The target is a carboxypeptidase regulatory-like domain-containing protein from Thalassomonas, and the sequence used here may be just one domain of it.

Target sequence: MFGLLFKYTIDLCPEIRGRMTYKGKPITNLEVSRSLTYSDEDEEVDTTITDNDGFFSFPKAQMKSRLPASIFHEPVIRQVLVLNYQDKNYLVWHFTQKQIKPHLAIVNILKQLDVELTNSEIYHDFENIEEPGKLHTAVGICRWENDFKDTQP

The site lies mostly on beta strands. It combines hydrophobic residues, including V45, V80, V82 and L91, with polar ones such as T37, R78 and N89. Nearby loops add the acidic stretch from D40 to E43, and another acid at E121.

The binder is a helical minibinder of 83 residues that meets the site with helix 2, helix 4 and a short piece of loop.

Starting design: MSELERRLLEYRRRLEEGIAYYRRKHGPLSPADQRKANLLRRVLEIQIDIVEREGDAGAEPHRELVEHVFGLVDRFVARLRGE

In silico complex, binder last:
Amino acid sequence: MFGLLFKYTIDLCPEIRGRMTYKGKPITNLEVSRSLTYSDEDEEVDTTITDNDGFFSFPKAQMKSRLPASIFHEPVIRQVLVLNYQDKNYLVWHFTQKQIKPHLAIVNILKQLDVELTNSEIYHDFENIEEPGKLHTAVGICRWENDFKDTQP
Amino acid sequence: MSELERRLLEYRRRLEEGIAYYRRKHGPLSPADQRKANLLRRVLEIQIDIVEREGDAGAEPHRELVEHVFGLVDRFVARLRGE
Repeated sequence: MFGLLFKYTIDLCPEIRGRMTYKGKPITNLEVSRSLTYSDEDEEVDTTITDNDGFFSFPKAQMKSRLPASIFHEPVIRQVLVLNYQDKNYLVWHFTQKQIKPHLAIVNILKQLDVELTNSEIYHDFENIEEPGKLHTAVGICRWENDFKDTQP
Repeated sequence: MSELERRLLEYRRRLEEGIAYYRRKHGPLSPADQRKANLLRRVLEIQIDIVEREGDAGAEPHRELVEHVFGLVDRFVARLRGE
């Protein structure tokens, strides 16, 4: 009974802060789209626009759900950032979070995204401390100043 | 043409036909639905470009995202068609 009446707070995505450049020059007034999906629910999409110095941000996103109380439920949260610049589409960030709380490494990475659009995509594997031996992958063209470990492959 | 590329092109076609159907019957998409349509189109187009340049191996790290987006397209188009 208790668990069936209880709503959990789901951390869909931490605050995102970053900067957009093309060939080293800041891109102003560029729309960036974020898609957040919890399990089988419909996506939520929001947008932001880069400022005069190329900076952009998205607020922390959360929701409430009773689904974490179910023994048949495995939380899956998908975070996608995409944009179009000069008729080309770019995947900035894709990550699948398999817990209702954020990974500390991801929180730290998402506060300092360095997005040079000429970058190639990277695949960054890390291990969640709460699930040792299980690797998680973030993908996209963004970089960050320091790698924040849960683990490295 | 690979099976993955055929599926990507098919889902892009489903998305655009669903949008065109809605516009003919009801007029413009709502701003929220337009944002969703734009995002879905862009992810599909990114993956098509990757497969065309690098083959299925280049798209493999994105397989989970691609399957997720296919599901989103199907649900989105069904909603636009009133199903």

All structures here are computed, and the effect of each replacement is inferred from a prediction rather than measured. Each variant is made from the best design so far, called the parent, and compared with it.

## H to Y at position 68

With H to Y at position 68, the variant is predicted to bind more weakly than the parent. In helix 4, the binder's H68 both packs against and hydrogen bonds to the target's T37 and R78. Tyrosine keeps the packing, but its hydrogen bonds go to the backbone of target residues S39 and E41 instead.

The smaller histidine ring seems better placed to serve T37 and R78, and a few new contacts elsewhere do not make up the difference. H68 stays.

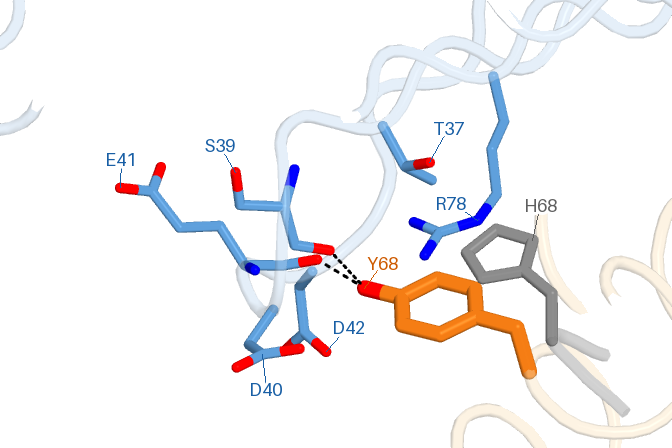
H to Y at binder position 68, with the old side chain in gray, the new one in orange, and target residues including T37, S39, E41 and R78 in blue. Each close-up shows one of several predicted models, with close polar atoms joined by dashes; the text counts only contacts that most of the models share.

## I to R at position 50

I to R at position 50 is likely an improvement in predicted binding. The isoleucine, in helix 2, only grazes the target's E121, whereas arginine forms a salt bridge with it. The binder's E64 also picks up a hydrogen bond to the target's T96.

A long, positive side chain is a natural partner for an acidic loop residue, which probably accounts for the gain. This variant becomes the parent.

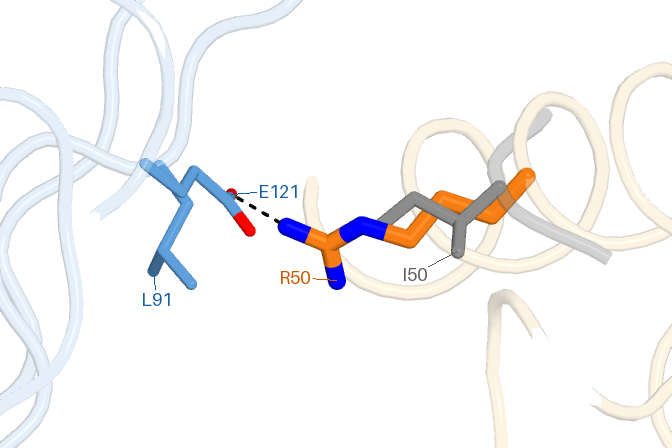
I to R at binder position 50, beside the target's L91 and E121.

## K to R at position 36

K to R at position 36 yields a binder predicted to be about as tight as the parent. The helix 2 lysine rests against the target's E43 and V45. Arginine instead hydrogen bonds to the backbone of E43 and forms a salt bridge with E44, while the binder's neighboring R35 shifts from target T47 to V45.

Both side chains offer a positive charge to an acidic area, so this may be a trade of equally useful arrangements. K36 is kept.

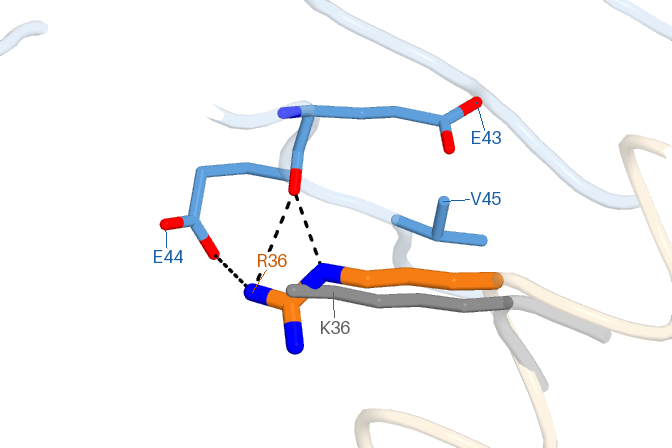
K to R at binder position 36, with target residues E43, E44 and V45.

## R to E at position 35

Consider R to E at position 35, which worsens predicted binding. Arginine at this helix 2 position lies against the target's T47, but glutamate makes only glancing contact with V45 and T47. Farther away, the binder's H62 loses its hydrogen bond to target E121.

The shorter side chain offers less packing, and its negative charge may be unwelcome on such an acidic face. The parent retains R35.

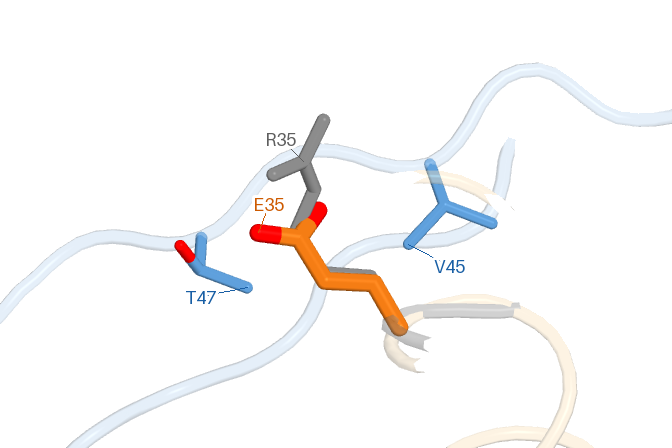
R to E at binder position 35, near the target's V45 and T47.

## R to E at position 50

The variant with R to E at position 50 loses predicted affinity. The salt bridge to the target's E121 gives way to a close approach between negative charges, and the binder's H62 no longer hydrogen bonds to target Y123.

Attraction has presumably turned into repulsion, which supports the idea that charge explains arginine's advantage. R50 remains.

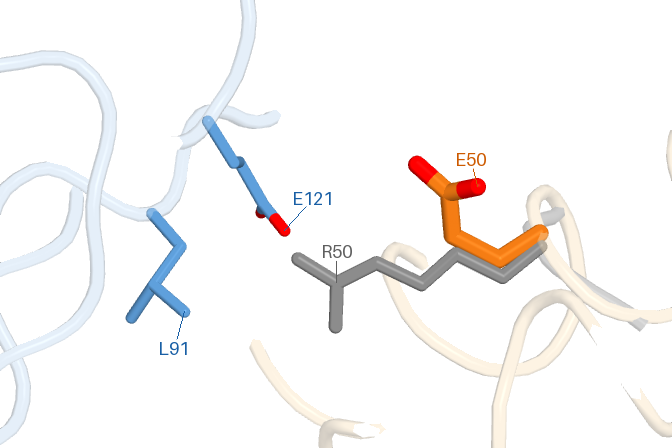
R to E at binder position 50, shown with target residues L91 and E121.

## L to A at position 39 and R to V at position 75

Under L to A at position 39 together with R to V at position 75, predicted binding is preserved. In helix 2, L39 sits against the target's S33, S35, V45 and V82, of which alanine reaches only V45. In helix 4, valine gives up R75's salt bridge to target D42 and finds no lasting partner.

Other contacts shift: binder R35 engages target V45 and binder R42 touches target L83, while binder H62 loses its bond to E121. The gains may offset the losses, but the pair does not reveal what either replacement does alone. Neither is carried forward.

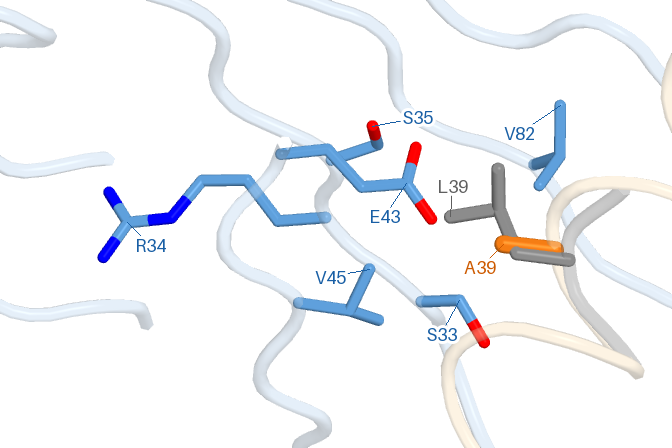
L to A at binder position 39, among target residues including S33, S35, V45 and V82.

## R to F at position 42

Set against the parent, the variant with R to F at position 42 is expected to bind more weakly. This helix 2 arginine forms a salt bridge with the target's E31, hydrogen bonds to S33, and lies along V82, N84 and N89. Phenylalanine preserves only the packing, and the binder's E64 loses its hydrogen bond to target T96.

The ring apparently brings nothing to repay the lost polar contacts, though its rigid shape could also be at fault. The parent is unchanged.

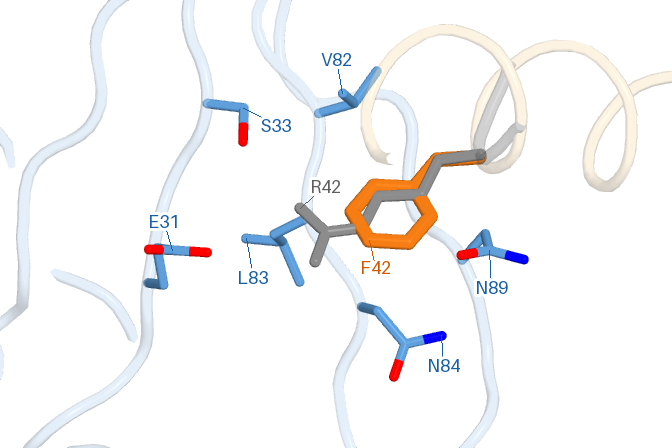
R to F at binder position 42, with target residues including E31, S33, V82, N84 and N89.

## E to L at position 64

E to L at position 64 is likely a setback for predicted binding. From helix 4, the glutamate makes a salt bridge with the target's R78 and a hydrogen bond with T96. Leucine can form neither and settles into no consistent contact.

Although the site has many acidic residues, this spot faces a positive charge and seems to want a negative partner. E64 stays.

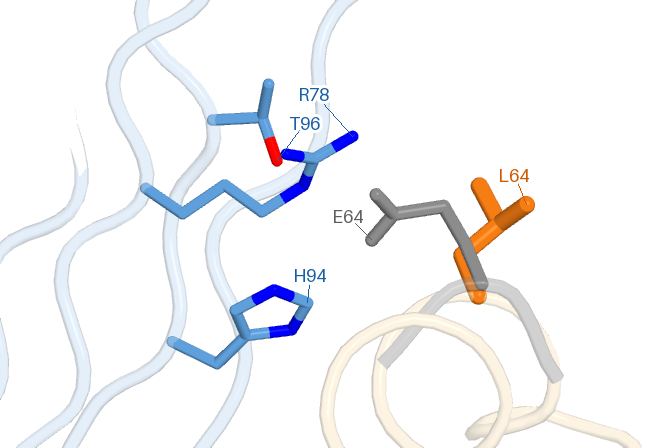
E to L at binder position 64, opposite the target's R78, H94 and T96.

## K to E at position 36 and R to H at position 75

K to E at position 36 and R to H at position 75, applied together, yield a looser binder in the prediction. Glutamate still touches the target's V45, as lysine does, but brings a negative charge close to E43. Histidine loses the salt bridge to target D42, and the binder's H62 drops its hydrogen bonds to target E121 and Y123.

The earlier pair also removes R75 with no net predicted cost, which makes repulsion at position 36 a plausible cause. This variant cannot separate the two effects, however, and both replacements are discarded.

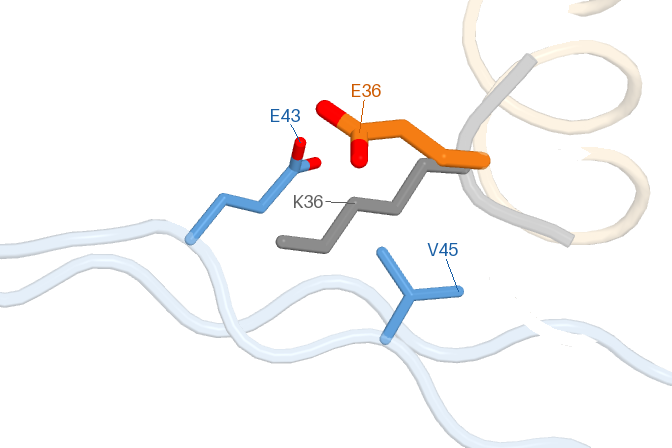
K to E at binder position 36, next to the target's E43 and V45.

## R to F at position 50

Next comes R to F at position 50, which is predicted to worsen binding greatly. The salt bridge to the target's E121 disappears, and the ring merely brushes E121 and Y123.

Of the side chains tried here, only arginine complements the acid, so charge appears more valuable than hydrophobic bulk. The contacts do not explain why phenylalanine costs even more than glutamate. R50 is kept.

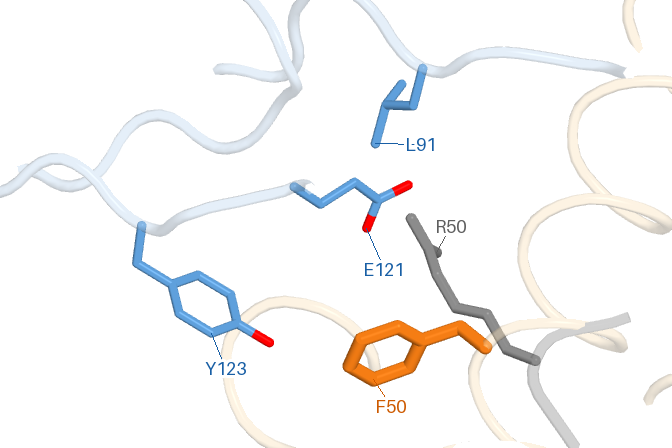
R to F at binder position 50, with target residues L91, E121 and Y123.

## L to F at position 39

The variant with L to F at position 39 gains predicted affinity. Like leucine, phenylalanine packs against the target's S35, V45 and V82. It gives up S33 but reaches E43 and V80. The binder's R35 also comes to lie against target V45 and hydrogen bond to its backbone.

A broad aromatic ring plausibly covers this patch of valines more fully than leucine can. The variant becomes the new parent, carrying both F39 and R50.

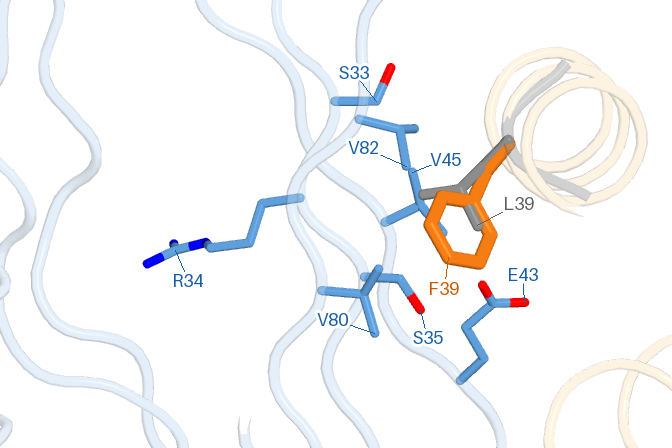
L to F at binder position 39, among target residues including S35, E43, V45, V80 and V82.

## E to R at position 16

Under E to R at position 16, binding is expected to stay about the same. The position is in helix 1, and neither side chain makes a sustained contact with the target. A charge reversal this far from the interface seems to matter little, and E16 stays.

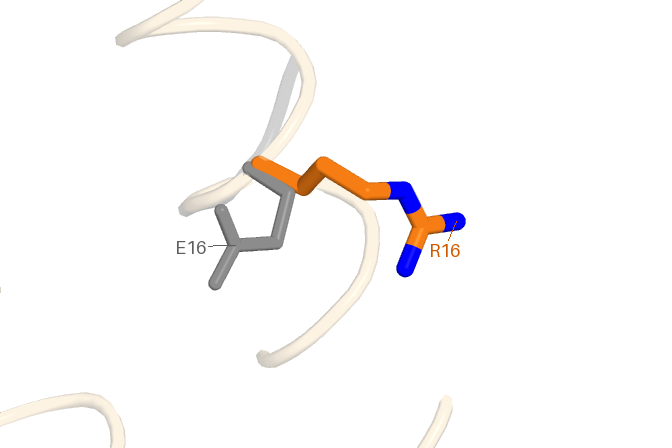
E to R at binder position 16, with no target residue close enough to be drawn.

## E to Q at position 45

With E to Q at position 45, variant and parent are predicted to bind about equally. The helix 2 glutamate hydrogen bonds to the target's N89, which glutamine hardly touches. Meanwhile, the binder's V43 gains contact with target V82.

The hydrogen bond may be worth little, perhaps because water can satisfy the same groups, or the new packing may compensate. The parent keeps E45.

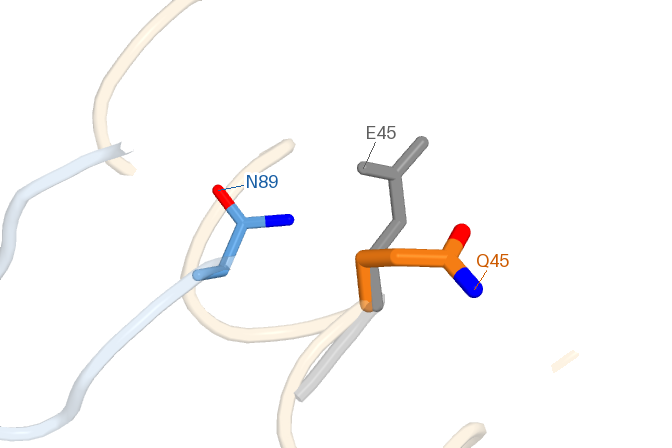
E to Q at binder position 45, beside the target's N89.

## L to K at position 40 and R to I at position 42

Combining L to K at position 40 with R to I at position 42 is likely an improvement in predicted binding. Both positions are in helix 2. Leucine only skims the target's E43, while lysine forms a salt bridge with it. Isoleucine gives up arginine's bonds to target E31 and S33 but still packs against V82 and N89.

Elsewhere, the binder's K36 and R79 gain salt bridges to target D42, and its E45 loses the hydrogen bond to N89. Better charge pairing with the acidic loop is a reasonable explanation, and isoleucine may fit where phenylalanine is awkward. Neither replacement is tested alone, so the credit belongs to the pair, and both pass into the new parent.

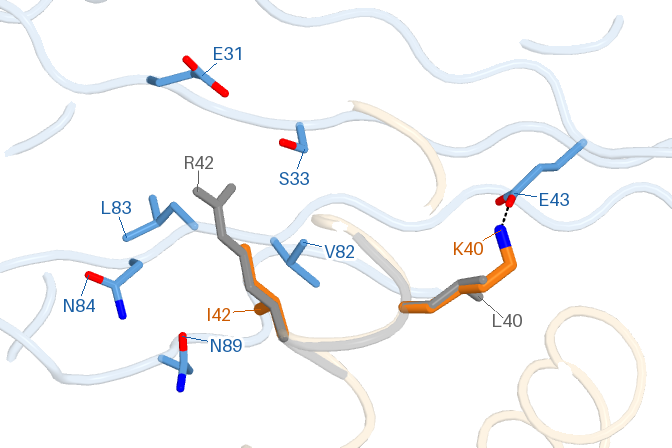
L to K at binder position 40 and R to I at position 42, with target residues including E31, S33, E43, V82 and N89.

## E to Y at position 45

E to Y at position 45 yields a binder predicted to be equivalent to the parent. Glutamate by now makes only marginal contact with the target's N89, and tyrosine does likewise. The binder's P61 loses its packing against target Y123, at no evident net cost.

Together with the glutamine variant, this suggests a tolerant position at the edge of the interface. E45 remains.

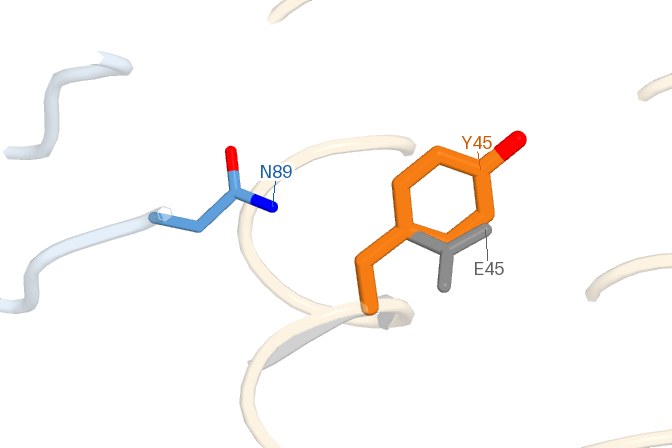
E to Y at binder position 45, near the target's N89.

## F to I at position 39

Consider F to I at position 39, which weakens predicted binding. Isoleucine keeps contact with the target's S35, V45 and V82 but exchanges V80 for S33, returning to the footprint of the original leucine. The binder's R35 also lets go of target V45, and its K36 loses the salt bridge to D42.

The result fits the idea that an aromatic ring helps by reaching V80 and perhaps by positioning its neighbors. F39 stays.

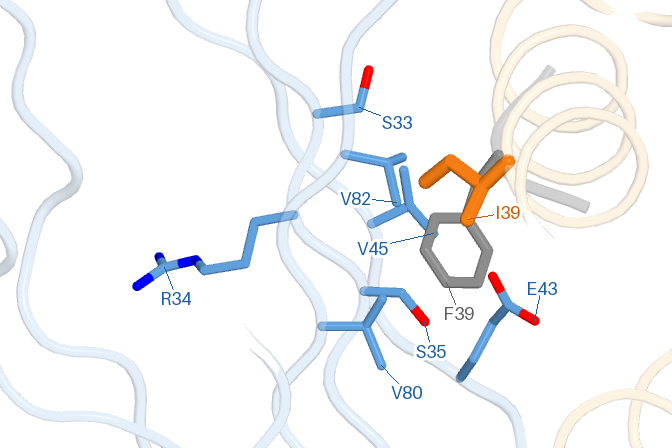
F to I at binder position 39, with target residues including S33, S35, V45, V80 and V82.

## F to Y at position 39

The variant with F to Y at position 39 keeps its predicted affinity. Tyrosine covers the same target residues as phenylalanine: S35, V45, V80 and V82. Binder R35 gains contact with target D46, and binder H68 with D40. In exchange, the binder's K36 and R79 lose their salt bridges to D42, and its L65 leaves V80.

The shared ring seems to be what counts, with no net benefit from the hydroxyl. The parent keeps F39.

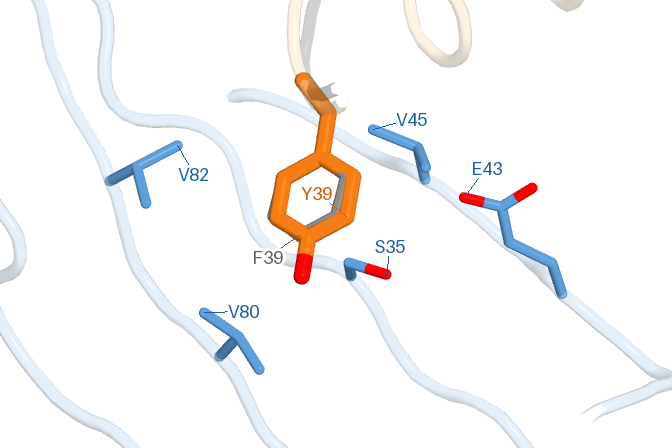
F to Y at binder position 39, among the target's S35, E43, V45, V80 and V82.

## The resulting design

The best design carries L to F at position 39, L to K at position 40, R to I at position 42 and I to R at position 50. It is predicted to bind far better than the starting design, and its interface is modelled with confidence.

Final design: MSELERRLLEYRRRLEEGIAYYRRKHGPLSPADQRKANFKRIVLEIQIDRVEREGDAGAEPHRELVEHVFGLVDRFVARLRGE

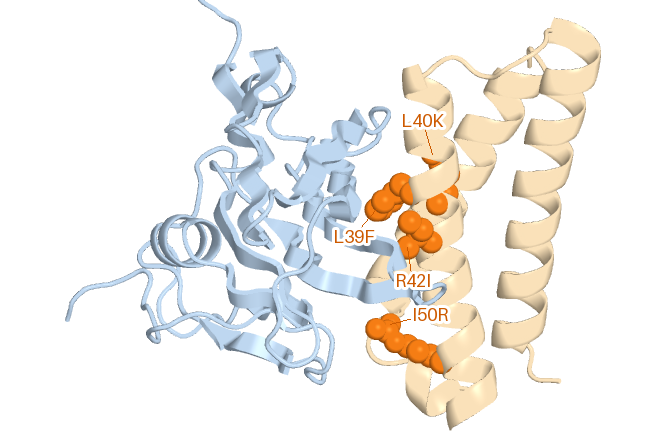
The whole final complex, with the target in pale blue, the binder in pale orange, and side chains that differ from the start as orange spheres.

## What this target wants

The predictions favor a hydrophobic center bordered by matched charges. On helix 2, binder position 39 does best with an aromatic ring, F or Y, over the target's V45, V80 and V82. The binder's I42, I46 and L65 extend that packing across V80, V82 and N89 to L91, although positions 46 and 65 are never varied.

Around this center, the predictions favor arginine at binder position 50, facing the target's E121, and positive side chains near the acidic loop. K or R serves at position 36, and K40 is supported in combination with I42. R35 adds packing and a backbone hydrogen bond at target V45. On helix 4, the preferred residues are glutamate at position 64, for the target's R78 and T96, and histidine at position 68, for T37 and R78. Binder positions 16 and 45 look permissive.

The predictions argue against acids at binder positions 35 and 50, and probably 36. They also disfavor phenylalanine at 42 and especially at 50, leucine at 64, tyrosine at 68, and exchanging the ring at 39 for isoleucine.